User: How can a nanobody grip a patch of the bacterial copper resistance protein CopC where exposed strands mix greasy side chains, charges and backbone polar groups?

The target is MTAIAVTLITIPRVASAHAVLMRSLPAANSTVHGPDVPVTIQFNSRVDSARSTLLLSMPGGEAKPLVLEKQTAPDTLTTHATQLTPGKYAIRWQVLATDGHITRGQISFAVQ

The starting nanobody is EVQLVESGGGLVQAGGSLRLSCVASGITIGDRIMAWYRQPPGNERDWVATIWDGKLGYADSVKGRFTVSRDNAKNTLYLQMNSLEPEDTATYYCWDVDGNIWGQGTLVTVSS

Modelled complex:
Amino acid sequence: MTAIAVTLITIPRVASAHAVLMRSLPAANSTVHGPDVPVTIQFNSRVDSARSTLLLSMPGGEAKPLVLEKQTAPDTLTTHATQLTPGKYAIRWQVLATDGHITRGQISFAVQ
Amino acid sequence: EVQLVESGGGLVQAGGSLRLSCVASGITIGDRIMAWYRQPPGNERDWVATIWDGKLGYADSVKGRFTVSRDNAKNTLYLQMNSLEPEDTATYYCWDVDGNIWGQGTLVTVSS
């Protein structure tokens, strides 16, 4: 008597290509010196700077959209936040990953 | 094809007013993040104003004198500039921050 084993082959789900923040300068919850603060944000996957937005939230409640530099690494966005006075800031980021998903987050930091 | 076209620039005496328009085609500006930037002669581009998430924001140098607004029926972003000063002399650019599309700019010259 031959037993027929039915093997269910589950196709692994392709891992989500959502952009996950890996590293930032300024680091989250850090304190840095101004008035010119270089900004570097690195993700776990490729991001498209042309379809990505960085908003700087300032201590007075205003938001300034930062002009992104031309990408030199496909997983990294860079810019400068200039003329920063001491206070609490946040970078609100929104990126379009290569899988077409939009991912959002925030990096809080202080300037002294 | 997405285009932003600024108009309304010109020569104006100090203390005068101008209203800049930025007409969008190929997109609906709706509730998109939109901004005005300006580039003084021989200088870097400077942030002027942002309209985002139902809020308005202004650079300190223009606060109280300039007003950003939009008219979604006309698909147009406005910058009302009052009490103009010679240091407001610049090429003014409309920026669709979400789509990363810039207009070609309109020159404002404020004479003393």

Advisor: It has to cover the greasy parts while giving partners to any polar groups it buries. All structures and binding changes here are computed, reflecting a model's assessment of each variant's interface rather than a measurement. Numbering is sequential along each chain, with no antibody scheme. Edits are always to the binder, and each variant is compared with the reference, the best design so far.

User: Thr50 in CDR2 hydrogen-bonds to the target's Ala63 backbone and rests against its Pro65. What does Thr50Val do?

Advisor: Predicted binding is much weaker, and no reliable pose emerges. Valine keeps threonine's shape but lacks its hydroxyl, so that hydrogen bond probably matters.

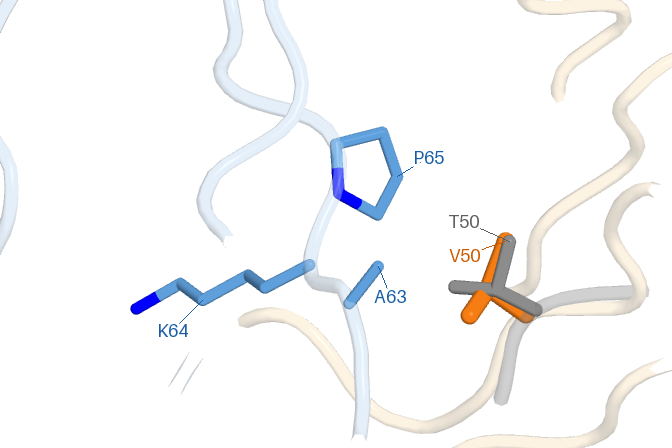
Thr50Val beside target Ala63, Lys64 and Pro65, with the old side chain gray, the new one orange and the target blue. Only one of the repeated predictions is pictured each time, with dashes for its possible hydrogen bonds; the text goes by what most predictions agree on, which may be fewer bonds.

User: And Ala35Asn + Tyr58Lys + Gly99Trp? Tyr58 makes a backbone hydrogen bond to target Glu62, while Ala35 and Gly99 graze target Pro65 and Ala50, respectively.

Advisor: Predicted affinity falls sharply. With an uncertain pose and three edits, the cause cannot be assigned.

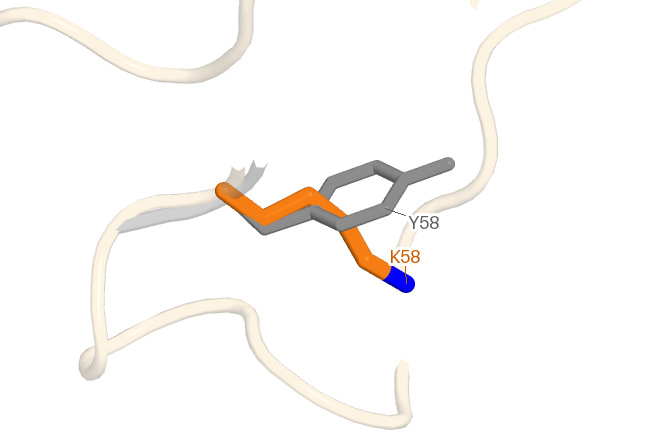
Tyr58Lys overlaid on the reference pose, with no target residue near enough to draw.

User: What about Tyr58Met + Val97Ala + Asp98Trp? In CDR3, Val97 lies against target Pro65 and Asp98 brushes target Thr53.

Advisor: They are predicted to destabilize the complex greatly, leaving no dependable pose. Alanine may cover the proline poorly, or tryptophan may crowd its neighbors.

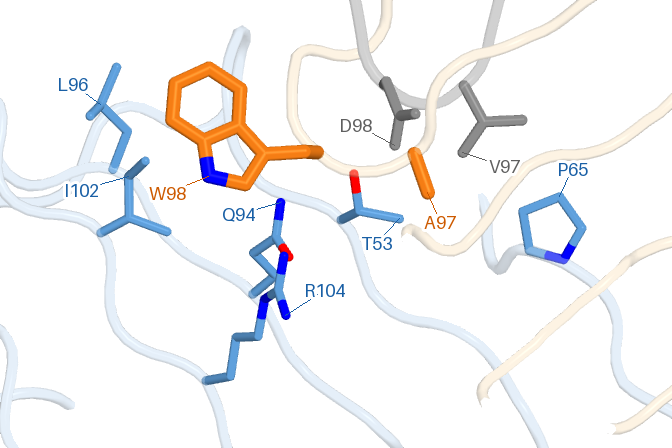
Asp98Trp and Val97Ala with target residues including Thr53, Pro65 and Gln94.

User: Gly57 in CDR2 just reaches target Glu62. How does Gly57Glu fare?

Advisor: Predicted binding is far weaker, with no settled pose. A long acidic side chain may be both cramped and repelled beside that glutamate.

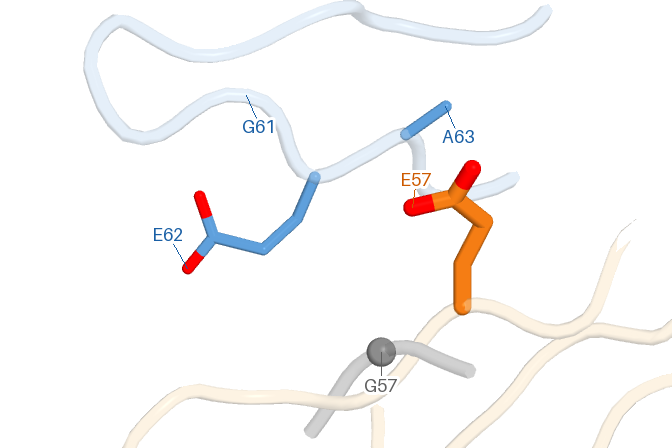
Gly57Glu beside target Gly61, Glu62 and Ala63.

User: Trp95 in CDR3 lies across target Pro65, Leu66 and Val67. What happens with Ala35Ser + Thr50Ser + Trp95Glu?

Advisor: Predicted affinity falls, and the nanobody docks differently. Glu95 forms a salt bridge with target Arg104, Ser50 bonds to the target's Gly100 backbone, and Ser35 grazes target Ile102. Swapping a broad ring for a charge plausibly disfavors the original greasy site, though that edit is not isolated.

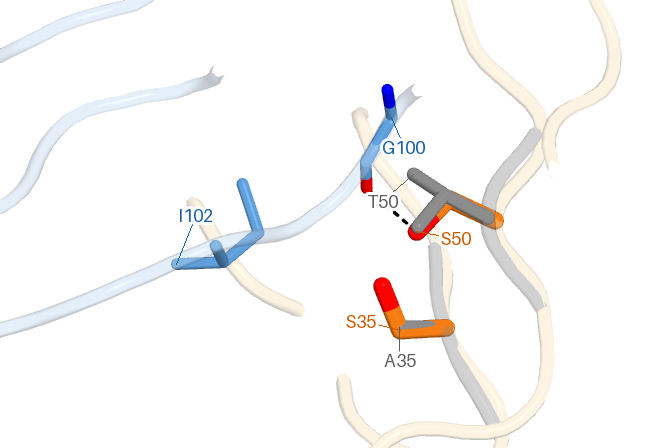
Thr50Ser and Ala35Ser near target Gly100 and Ile102, with the earlier binder overlaid on this variant's pose.

User: And Gly57Gln + Gly99Ile, at the glycines skimming target Glu62 and Ala50?

Advisor: The pair is predicted to be strongly destabilizing, and the pose is unresolved. Glutamine is neutral, so length could be a problem at position 57, but isoleucine may contribute.

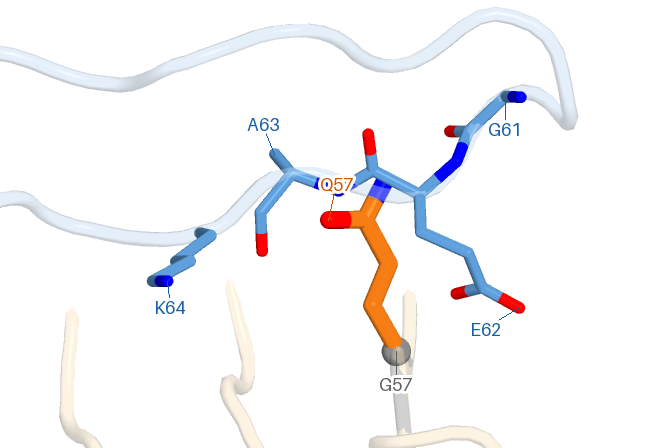
Gly57Gln overlaid on the reference pose, near target Gly61 through Lys64.

User: Asn100 in CDR3 sits against target Ala50. What of Tyr58Gly + Gly99Ala + Asn100Leu?

Advisor: Predicted binding is much weaker. No credible pose shows why, though glycine at position 58 could loosen the backbone that bonds to target Glu62.

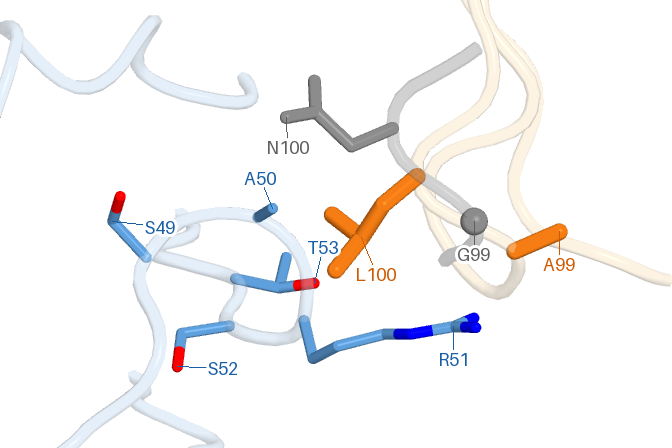
Asn100Leu and Gly99Ala beside target Ser49 through Thr53.

User: What does Thr50Trp do at the contact with target Ala63 and Pro65?

Advisor: Predicted affinity drops steeply, and the placement is uncertain. Like valine, tryptophan lacks the hydroxyl, and it is probably too bulky as well.

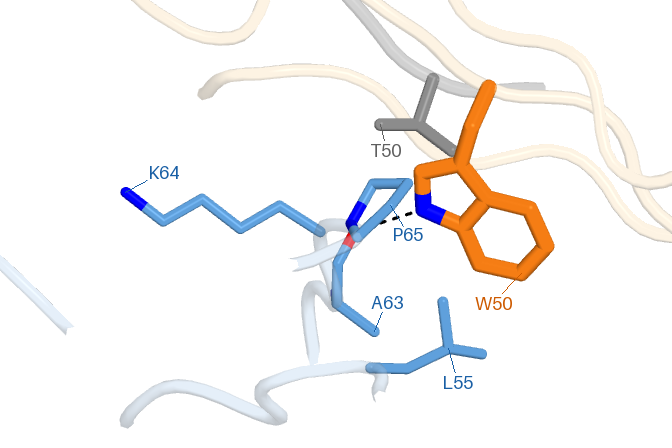
Thr50Trp with target Leu55, Ala63, Lys64 and Pro65.

User: And Thr50Ala + Tyr58Phe + Asn100Arg, whose old residues meet target Ala63, Glu62 and Ala50?

Advisor: Predicted binding is far weaker, without a trustworthy pose. Losing the hydroxyl at position 50 could suffice, although the other edits may add to it.

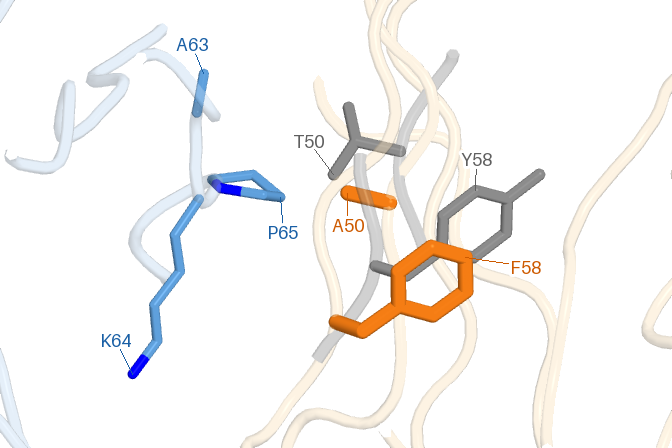
Thr50Ala and Tyr58Phe with target Ala63, Lys64 and Pro65.

User: What about Asp98Asn + Gly99His, where CDR3 lightly touches target Thr53 and Ala50?

Advisor: Predicted binding is stronger, and this becomes the reference. Asn98 brushes target Ala50, Thr53 and Gln94, His99 grazes target Ala50, and the binder's Trp47 loses its packing against target Pro65. These faint contacts don't explain the gain, though a neutral amide might suit the polar surroundings better than an acid.

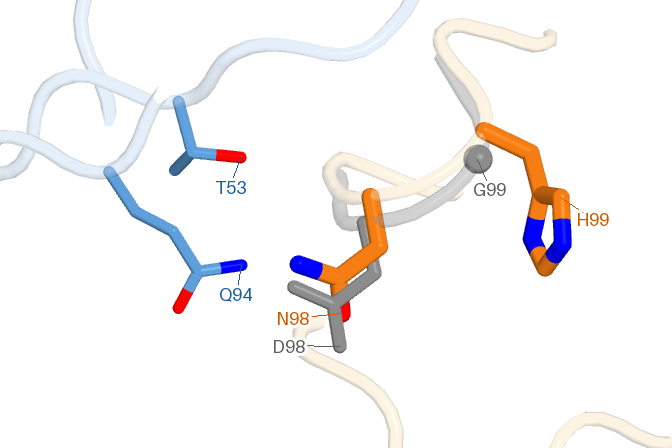
Asp98Asn and Gly99His near target Thr53 and Gln94.

User: Leu56 in CDR2 skims target Glu62. How does Thr50Pro + Leu56Met compare?

Advisor: It is predicted to destabilize the complex severely, and no clear pose remains. Proline removes the hydroxyl and may distort the binder's strand, while methionine's part is unknown.

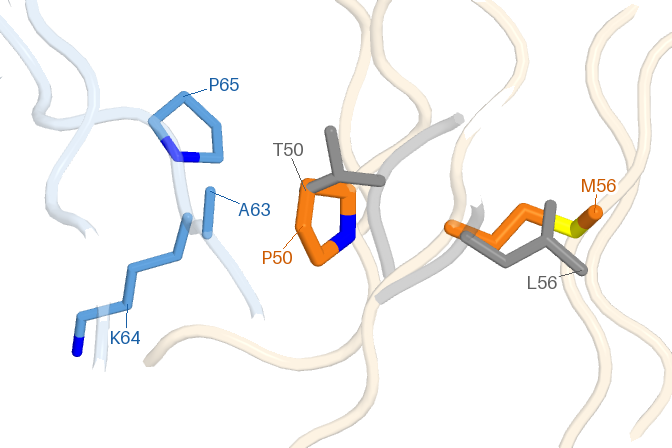
Thr50Pro and Leu56Met with target Ala63, Lys64 and Pro65.

User: And Leu56Trp + Asn98Trp + Asn100Thr? All three make only glancing contacts, Leu56 with target Glu62 and the asparagines around target Ala50.

Advisor: Predicted affinity falls a long way, with the pose in doubt. Both variants with Trp98 fare badly, suggesting crowding, but each carries other edits.

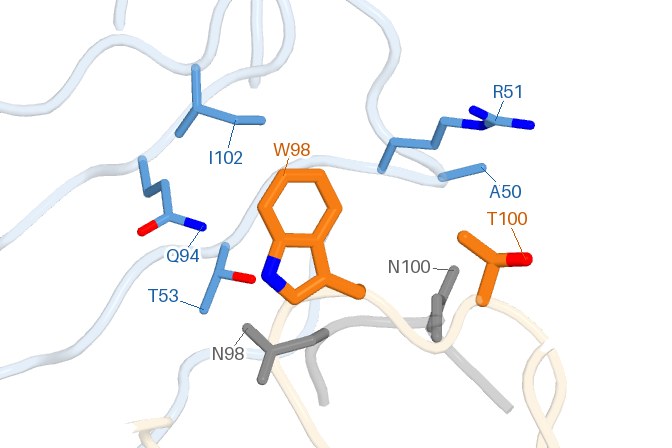
Asn98Trp and Asn100Thr with target residues including Ala50, Thr53 and Gln94.

User: Trp52 in CDR2 leans on target Ala63. What does Trp52Glu do?

Advisor: Predicted affinity rises, so the edit joins the reference. Glu52 forms a salt bridge with target Arg92, although the binder's Trp47 loses its packing against target Met58. Pairing that charge seems worth more than covering a small alanine.

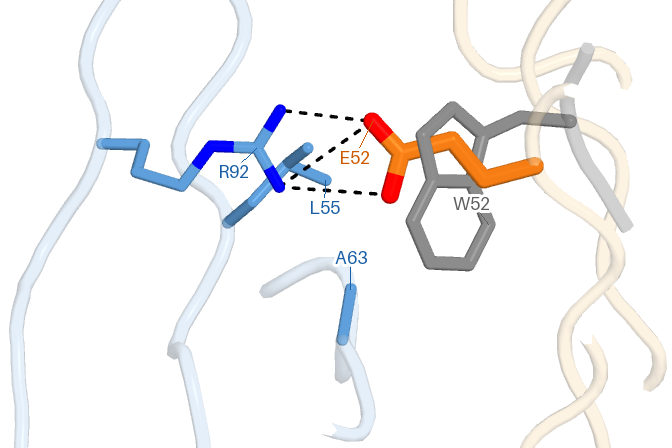
Trp52Glu with target Leu55, Ala63 and Arg92.

User: Ile33 in CDR1 rests on target Leu55. What about Ile33Val?

Advisor: Predicted binding is essentially unchanged, and the reference keeps isoleucine. Valine still meets the leucine, so the extra carbon appears dispensable.

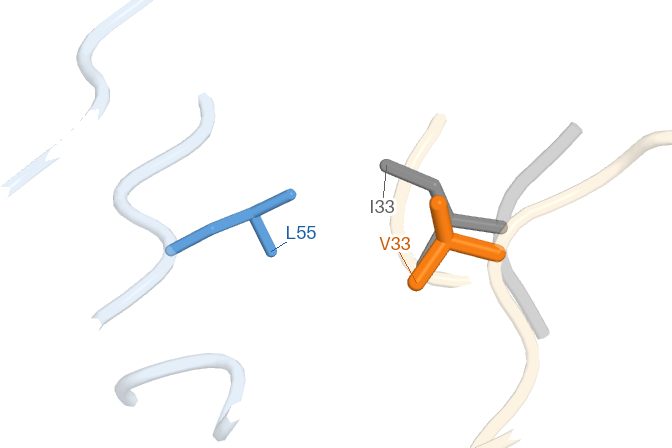
Ile33Val beside target Leu55.

User: And Ile33Val + Glu52Arg + Val97Ile, at the contacts with target Leu55, Arg92 and Pro65?

Advisor: Predicted binding is much weaker. Arg52 sits close to target Arg92, Val33 now only grazes target Leu55, and Ile97 meets target Thr53 and Pro65. Since Ile33Val alone is neutral, trading a salt bridge for repulsion is the likeliest cause, though Val97Ile is not tested separately.

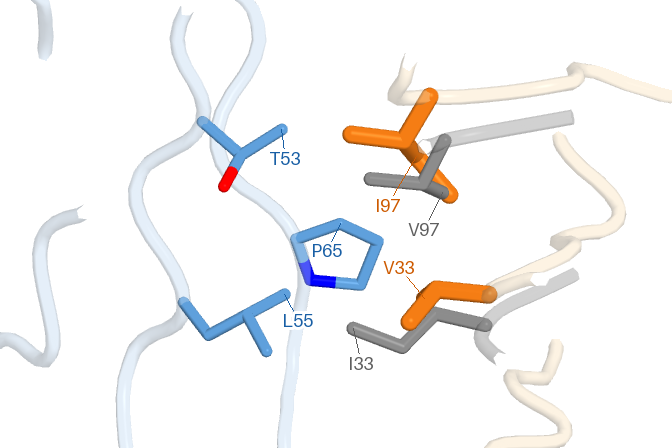
Val97Ile and Ile33Val with target Thr53, Leu55 and Pro65.

User: What about Arg32Asn + Asp53Gly + Gly57Ser? Arg32 and Asp53 have no lasting target contact, and Gly57 brushes target Glu62.

Advisor: Together they are predicted to stabilize the complex, and all three enter the reference. Ser57 nestles against target Glu62 and Ala63, hydrogen-bonding to the glutamate and to the alanine's backbone. The binder's Lys55 and Tyr58 gain hydrogen bonds to target Gly61 and Glu62, and its Trp47 regains target Met58. A small hydroxyl plausibly fits where longer side chains do not, but Asn32 and Gly53, still out of contact, could help indirectly.

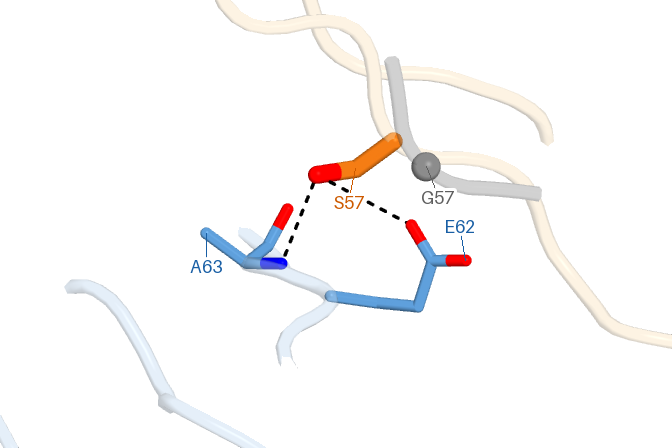
Gly57Ser beside target Glu62 and Ala63.

User: How does Leu56Val + Ser57Arg fare, changing that serine and its neighbor near target Glu62?

Advisor: Predicted affinity plunges, and no convincing pose is found. Arginine complements the glutamate's charge but is probably too long to keep serine's bonds. Valine may also contribute.

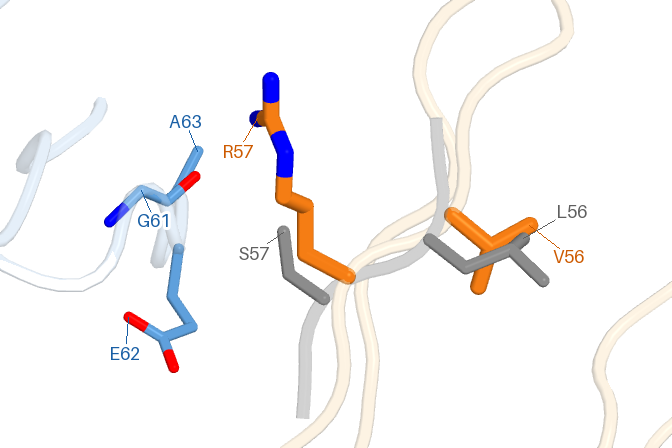
Ser57Arg and Leu56Val near target Gly61, Glu62 and Ala63.

User: Which design is best overall?

Advisor: The one carrying Arg32Asn + Trp52Glu + Asp53Gly + Gly57Ser + Asp98Asn + Gly99His. Its predicted binding is far stronger than the starting nanobody's, and its interface is modelled with confidence.

Its sequence is EVQLVESGGGLVQAGGSLRLSCVASGITIGDNIMAWYRQPPGNERDWVATIEGGKLSYADSVKGRFTVSRDNAKNTLYLQMNSLEPEDTATYYCWDVNHNIWGQGTLVTVSS

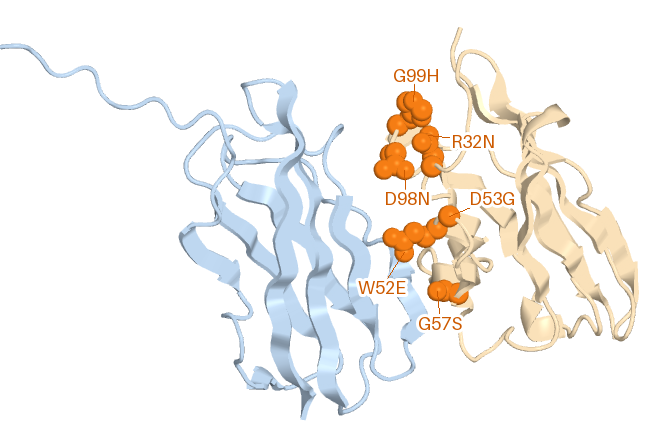
The final complex, with the target pale blue, the binder pale orange and the changed side chains as orange spheres.

User: What does this target want from a binder?

Advisor: The predictions favor hydrogen bonds along the target's Gly61 to Pro65 strand, supplied by the binder's Tyr37, Thr50, Lys55, Ser57 and Tyr58, with small hydroxyl side chains at 50 and 57. Around these lies a nonpolar cover: binder Trp95, Val97 and Trp102 over target Pro65 to Val67, Trp47 on target Met58, and isoleucine or valine at 33 on target Leu55. Charges pair off, binder Glu52 with target Arg92 and binder Lys63 with target Glu62.

The predictions disfavor replacing binder Thr50 or putting a long side chain at 57. From combined edits, and so less certainly, they also argue against a positive charge at 52, an acid at 95 and tryptophan at 98.